A tryptophan sits on a helix of our target, a DUF5071 domain-containing protein from Bacillaceae. With a nearby phenylalanine and isoleucine it forms a hydrophobic patch, bordered by aspartates and a polar loop. We begin with an 89-residue minibinder set against this surface. Every structure and binding outcome you will meet here is computed, and none is measured.

Here is the target: MEHLNNFLPKDKFDIEAVEKIKGLSRAEIISLLPKLLEWIQDINWVIAPKIAELLLEYPNEIIPHIRKVFENEDDIWKFWCLDVLVKHLPSVSR

And here is the starting binder: SNLSFEEIREEAVKEVKRMFDVSDKFLEAAKSALRNLFKAVKAGEHVGFRAFVKKYKGEIAGKLGRPLTSADTAALAKLAQLVTEAVNN

Predicted complex (target, then binder):
């Protein structure tokens, strides 16, 4: 787990990190999902649309983490989660 | 895009009123901030939508005479996105 954190994006422009994460195993990517979801806080961040695309490949696995966002008072993060993730999930997963 | 600020704002407001429970007073209070965003994006500046909300929420709440609700806050972020996309298209 701790060495997997080295794959996380260094900043909002770190597109290379996103591409390297795609090469990890499914289990490794699933373990990173809660930290990846933090990048949905502003969809104008360069990496955010690419991370949203990656997160949608794990529709069942992101749901608990999205629910955690909704326990938060960050109205913008909640809205982007709805707008770029939740509305694109299969209806049974939402 | 060669659309004026007024044309871009009119379309963005239509969409935001469809998506959010926000007042016309809020939308009018946000107008000056959105014009500043329009000018910045036209000049080539990359403006984060969270940064835009943080920068202007106090001014907008002051004009409105109340704090922004959760819907106002989310709507403002969406307005920033819609204005930015319209300028860049």
């Amino acid at each position: 787990m701790e060495h997997l954190n080295n794959f996380l994006p260094k900043d909002k422009f770190d597109i290379e990190a996103v591409e390297k994460i795609k090469g990890l195993s499914r289990a490794e990517i699933i373990s990173l999902l809660p930290k990846l979801l933090e990048w949905i806080q502003d969809i104008n961040w360069v990496i955010a649309p690419k991370i949203a695309e990656l997160l949608l490949e794990y529709p069942n696995e992101i749901i608990p983490h999205i629910r955690k966002v909704f326990e938060n008072e960050d109205d913008i993060w909640k809205f982007w989660c709805l707008d770029v993730l939740v509305k694109h999930l299969p209806s049974v997963s939402r | 895009s060669n659309l004026s600020f007024e044309e871009i704002r009119e379309e963005a407001v239509k969409e935001v009123k469809r998506m959010f429970d926000v007042s016309d007073k809020f939308l009018e209070a946000a107008k000056s901030a959105l014009r500043n965003l329009f000018k910045a994006v036209k000049a080539g500046e990359h403006v984060g939508f969270r940064a835009f909300v943080k920068k202007y929420k106090g001014e907008i709440a002051g004009k409105l005479g109340r704090p922004l609700t959760s819907a106002d806050t989310a709507a403002l972020a969406k307005l920033a996105q819609l204005v930015t996309e319209a300028v860049n298209n």

That tryptophan is the target's W80. Each trial makes substitutions in the best binder so far, which we'll call the reference.

We start with R50M, which yields a far looser binder in the prediction. R50, on the binder's third helix, forms a salt bridge with the target's D74 and hydrogen bonds to the backbone of its Q41. A methionine side chain can do neither, which may be why no reliable complex emerges.

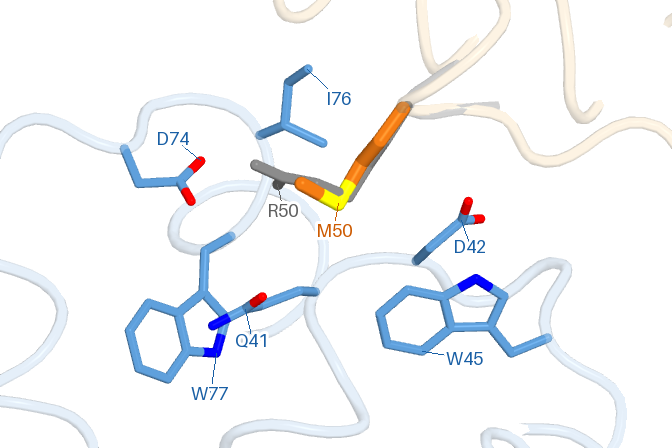
R50M beside target Q41, D42, D74 and I76, with the old side chain gray, the new one orange and target residues blue. Here and below, any dashes link polar atoms that lie close in one sampled model; only those that persist from model to model count as bonds in the text.

In the V53I, A74G, A77M variant, the modelled interaction is greatly weakened. The original residues lie against the target's patch: V53 on I76, A74 on F79, and A77 on I76 and W80. Larger side chains could crowd this fit, and glycine could loosen the fourth helix, but we can't separate those effects.

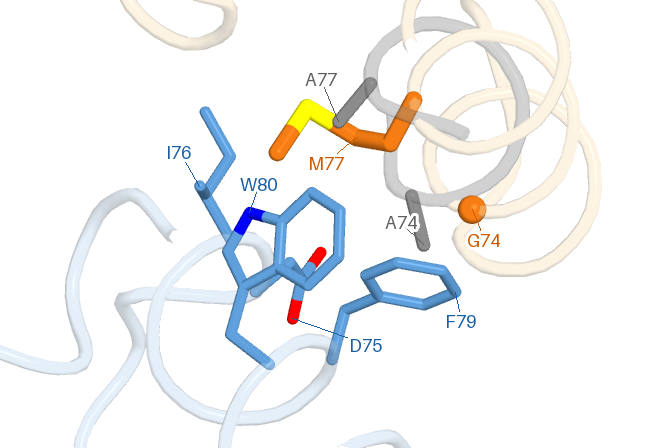
A77M and A74G with target D75, I76, F79 and W80.

The R50Q variant is predicted to be much less able to bind. Glutamine can still hydrogen bond, but it gives up the charge that pairs with the target's D74. In this setting that may be costly, though we have no dependable structure to inspect.

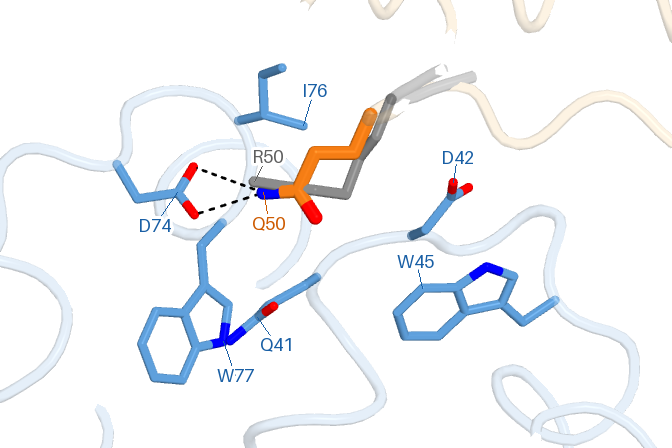
R50Q with target Q41, D42, D74 and I76.

With Q81V included, the binder is expected to fall far short of the reference. Q81 rests on the target's W80 from the fourth helix. Valine is more hydrophobic, but it is also shorter and less comfortable in a helix, so it may not reach the ring.

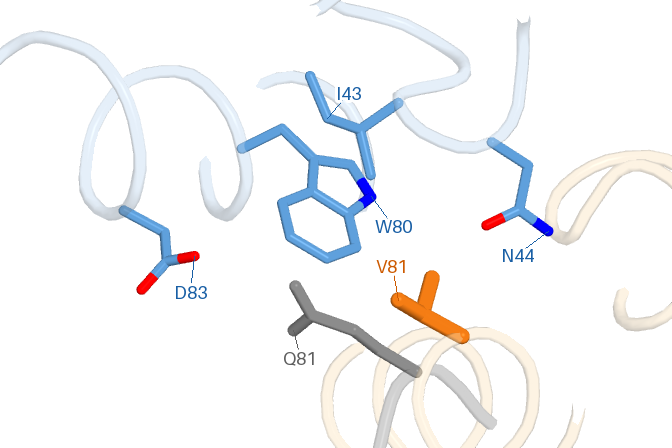
Q81V with target I43, N44, W80 and D83.

The model suggests that V47N, V53T and K78Y together leave affinity far lower. In the reference, V47 hydrogen bonds through its backbone to the target's N44, V53 touches I76, and K78 lies along F79 while pairing with D83. Losing that charge pair, or putting polar threonine against I76, could each contribute.

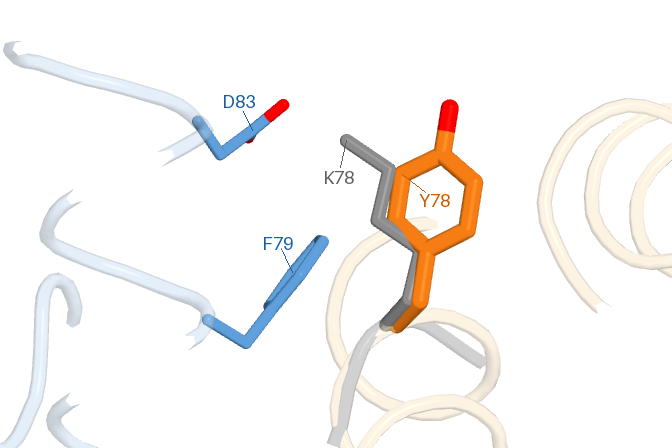
K78Y, laid onto the earlier design's pose, with target F79 and D83.

S70A yields a binder predicted to be roughly equivalent to the reference. Serine on the fourth helix hydrogen bonds to the target's D75, whereas alanine simply rests against it. That bond seems dispensable, but with no clear gain we keep serine.

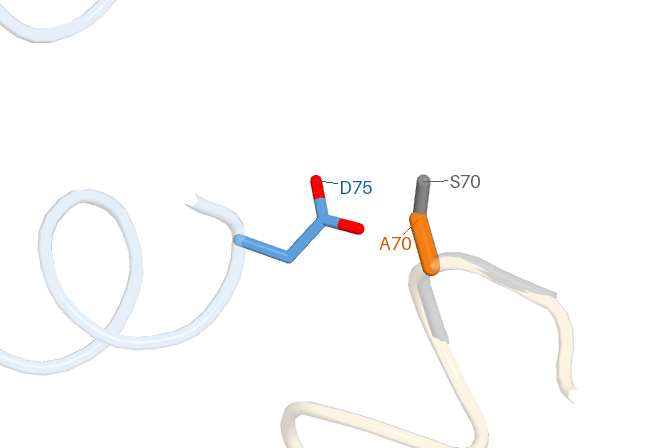
S70A with target D75.

In the V47F, R50G, A74D variant, the computed interaction is much weaker, and the binder finds no convincing placement. Glycine removes the side chain reaching the target's D74, aspartate puts a charge against its F79, and phenylalanine adds bulk near its N44. Any of these might be responsible.

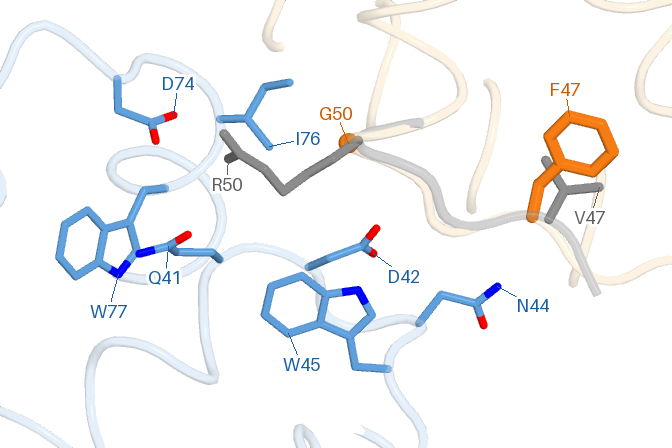
R50G and V47F, laid onto the earlier design's pose, with target Q41, D42, N44 and D74.

Taken together, M19D, H46Q and F49L are predicted to leave the binder far less able to bind. M19 ordinarily touches the target's F79, H46 hydrogen bonds to the backbone of N44, and F49 nestles among I43, N44 and W80. Trading methionine for a charge and an aromatic ring for leucine plausibly erodes the hydrophobic contact.

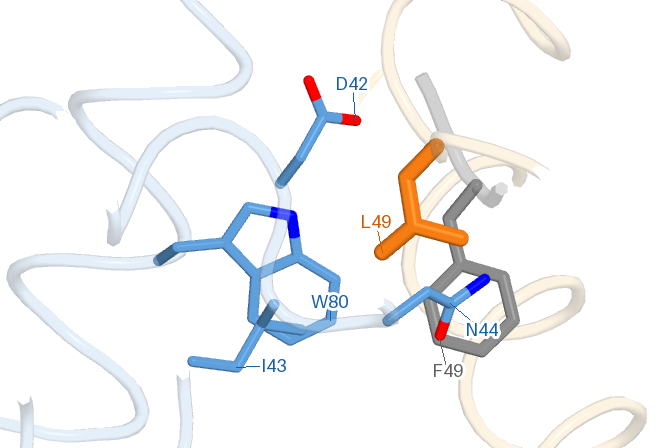
F49L with target D42, I43, N44 and W80.

With L3K, G48D and R50Q included, the binder is expected to outbind the reference by a wide margin. Position 3 has no lasting target contact before or after. In the loop, G48 only grazes the target's D42 and N44, whereas D48 forms a salt bridge with its K12, despite sitting near the like charge of D42. Q50 keeps the hydrogen bonds to Q41 and D42 but loses the contacts with D74 and I76.

Remember that R50Q alone fares badly, so its companions evidently matter. The new salt bridge is the tempting explanation, although G48D is never tested alone. All three substitutions go into the new reference.

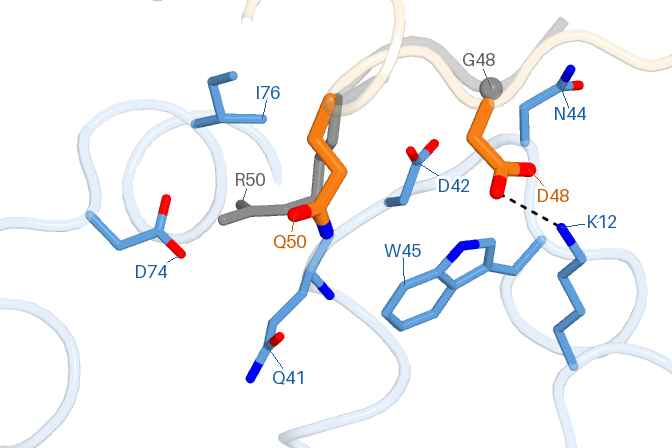
R50Q and G48D with target K12, Q41, D42 and D74.

The model suggests that D48N, F49I and K78N together lower affinity sharply. The asparagines give up the salt bridges to the target's K12 and D83, and isoleucine replaces the ring against its W80. The loss could come from the charges, the packing or both.

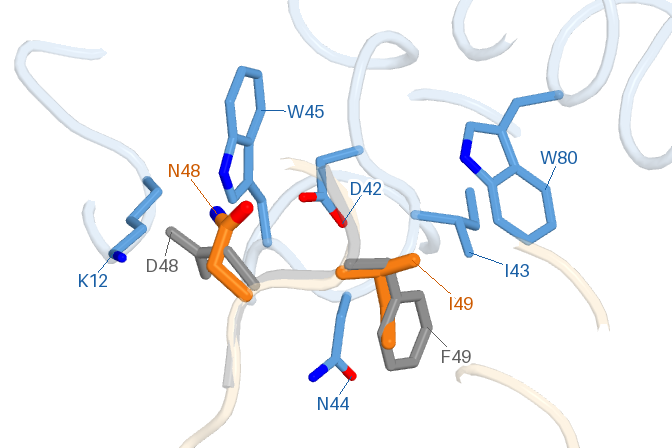
F49I and D48N, laid onto the earlier design's pose, with target K12, D42, I43 and W80.

A51E yields a tighter binder in the prediction. On the third helix, alanine just brushes the target's D42, and glutamate makes no sustained contact at all. Elsewhere, though, the binder's Q50 gains a hydrogen bond to the target's D74 and settles against I76, while S70 now nestles against D75. The benefit appears indirect, perhaps a small shift in how the helices sit. We carry A51E forward.

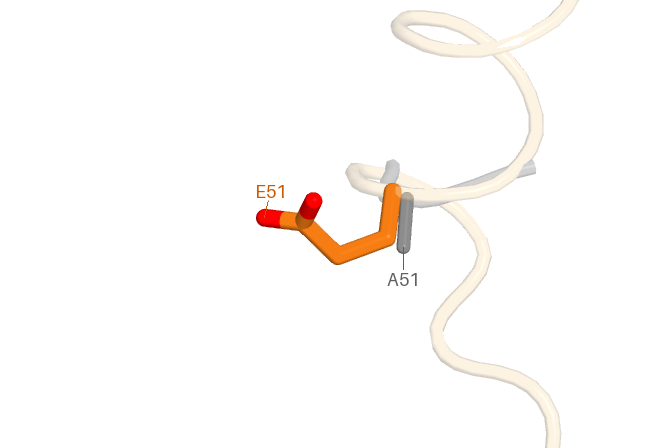
A51E, with no target residue close enough to be drawn.

In the Q50K variant, the modelled interaction is weakened. Lysine makes a salt bridge with the target's D74 where glutamine makes a hydrogen bond. But the bond to the backbone of Q41 gives way to a different bond with that residue, and the binder's S70 loses its packing against D75. Precise fit may matter more here than charge, and glutamine stays.

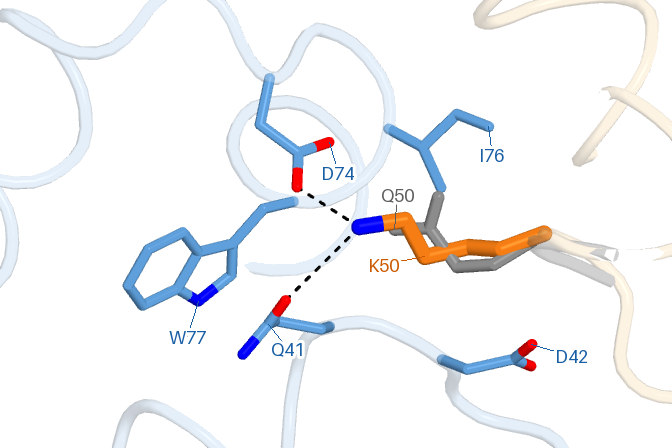
Q50K with target Q41, D42, D74 and I76.

The H46W, Q50R, A77M variant is predicted to be much less able to bind. Arginine is the starting residue at position 50, so we know it can fit. Suspicion also falls on tryptophan displacing the histidine that bonds to the target's N44, and on methionine crowding its I76 and W80, though neither is isolated.

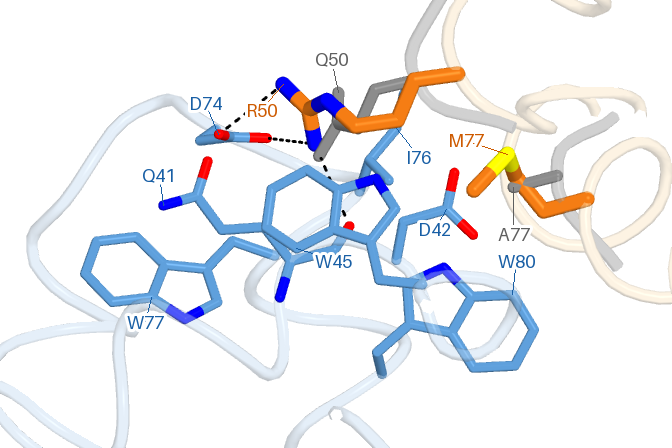
Q50R and A77M with target Q41, D74, I76 and W80.

With F20Y, D48H and A74I included, the binder is expected to trail the reference badly. F20 and A74 both meet the target's F79, and both grow larger, while histidine removes the negative charge facing its K12. Crowding and a lost salt bridge are both plausible causes.

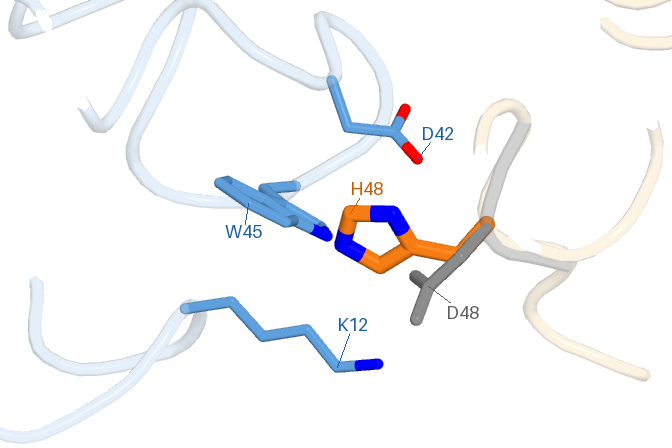
D48H, laid onto the earlier design's pose, with target K12, D42 and W45.

The model suggests that V47S, D48P and Q50N together leave affinity much lower. This stretch grips the target's polar loop, partly through backbone hydrogen bonds to N44 and D42. Proline could distort it and cannot pair with the target's K12, while asparagine may be too short to span Q41 and D74.

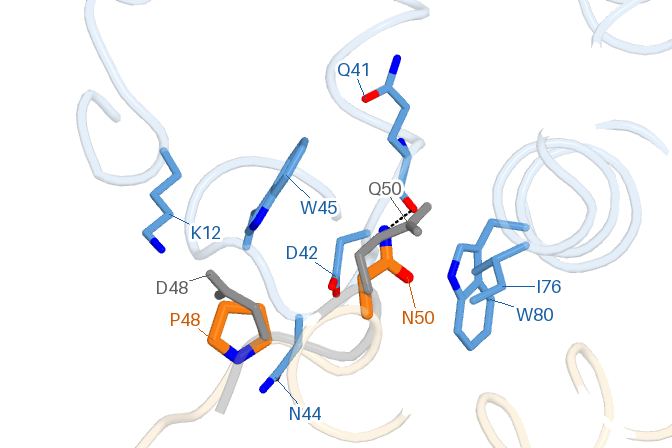
Q50N and D48P with target K12, Q41, D42 and N44.

F20W yields a far looser binder in the prediction, with no trustworthy bound structure. F20 reaches from a binder loop to the target's F79. Tryptophan is aromatic too, so its extra bulk or different shape is the likely difficulty.

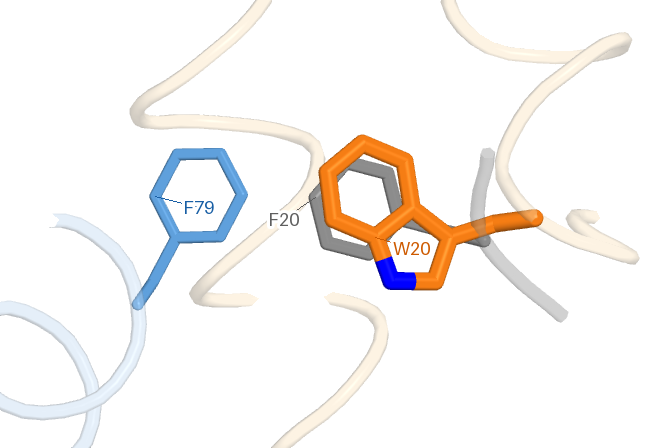
F20W with target F79.

So the best design overall carries L3K, G48D, R50Q and A51E. It is predicted to bind far better than the start, with a confidently modelled interface.

Here is its sequence: SNKSFEEIREEAVKEVKRMFDVSDKFLEAAKSALRNLFKAVKAGEHVDFQEFVKKYKGEIAGKLGRPLTSADTAALAKLAQLVTEAVNN

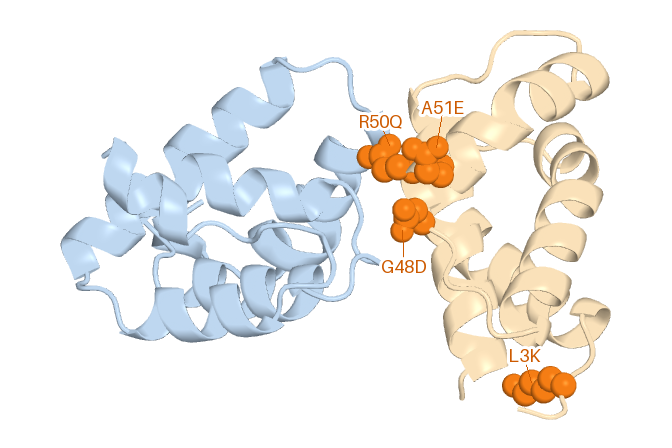
The whole final complex, with the target pale blue, the binder pale orange and side chains that differ from the start as orange spheres.

What, then, does this target want? The predictions favor close hydrophobic cover of its I76, F79 and W80. The binder supplies that with phenylalanines at 20 and 49, methionine at 19, valine at 53, alanines at 74 and 77, and the long side chains of K78 and Q81. Single substitutions support F20 and Q81; the evidence for the others comes from combinations.

Around that patch, the predictions favor matched polar partners: aspartate at binder position 48 for the target's K12, lysine at 78 for its D83, and H46 with the neighboring backbone for its N44 and D42. At position 50 they favor a long hydrogen-bonding side chain spanning the target's Q41 and D74, with glutamine succeeding only alongside the other retained substitutions. Glutamate at 51 seems to help indirectly, and position 70 accepts serine or alanine.

They argue against extra bulk on the patch, a shorter side chain at 81, a nonpolar one at 50, and combinations that give up the charges at 48 or 78. And judge each substitution in its setting, because the same one can appear in both a large predicted loss and a large predicted gain.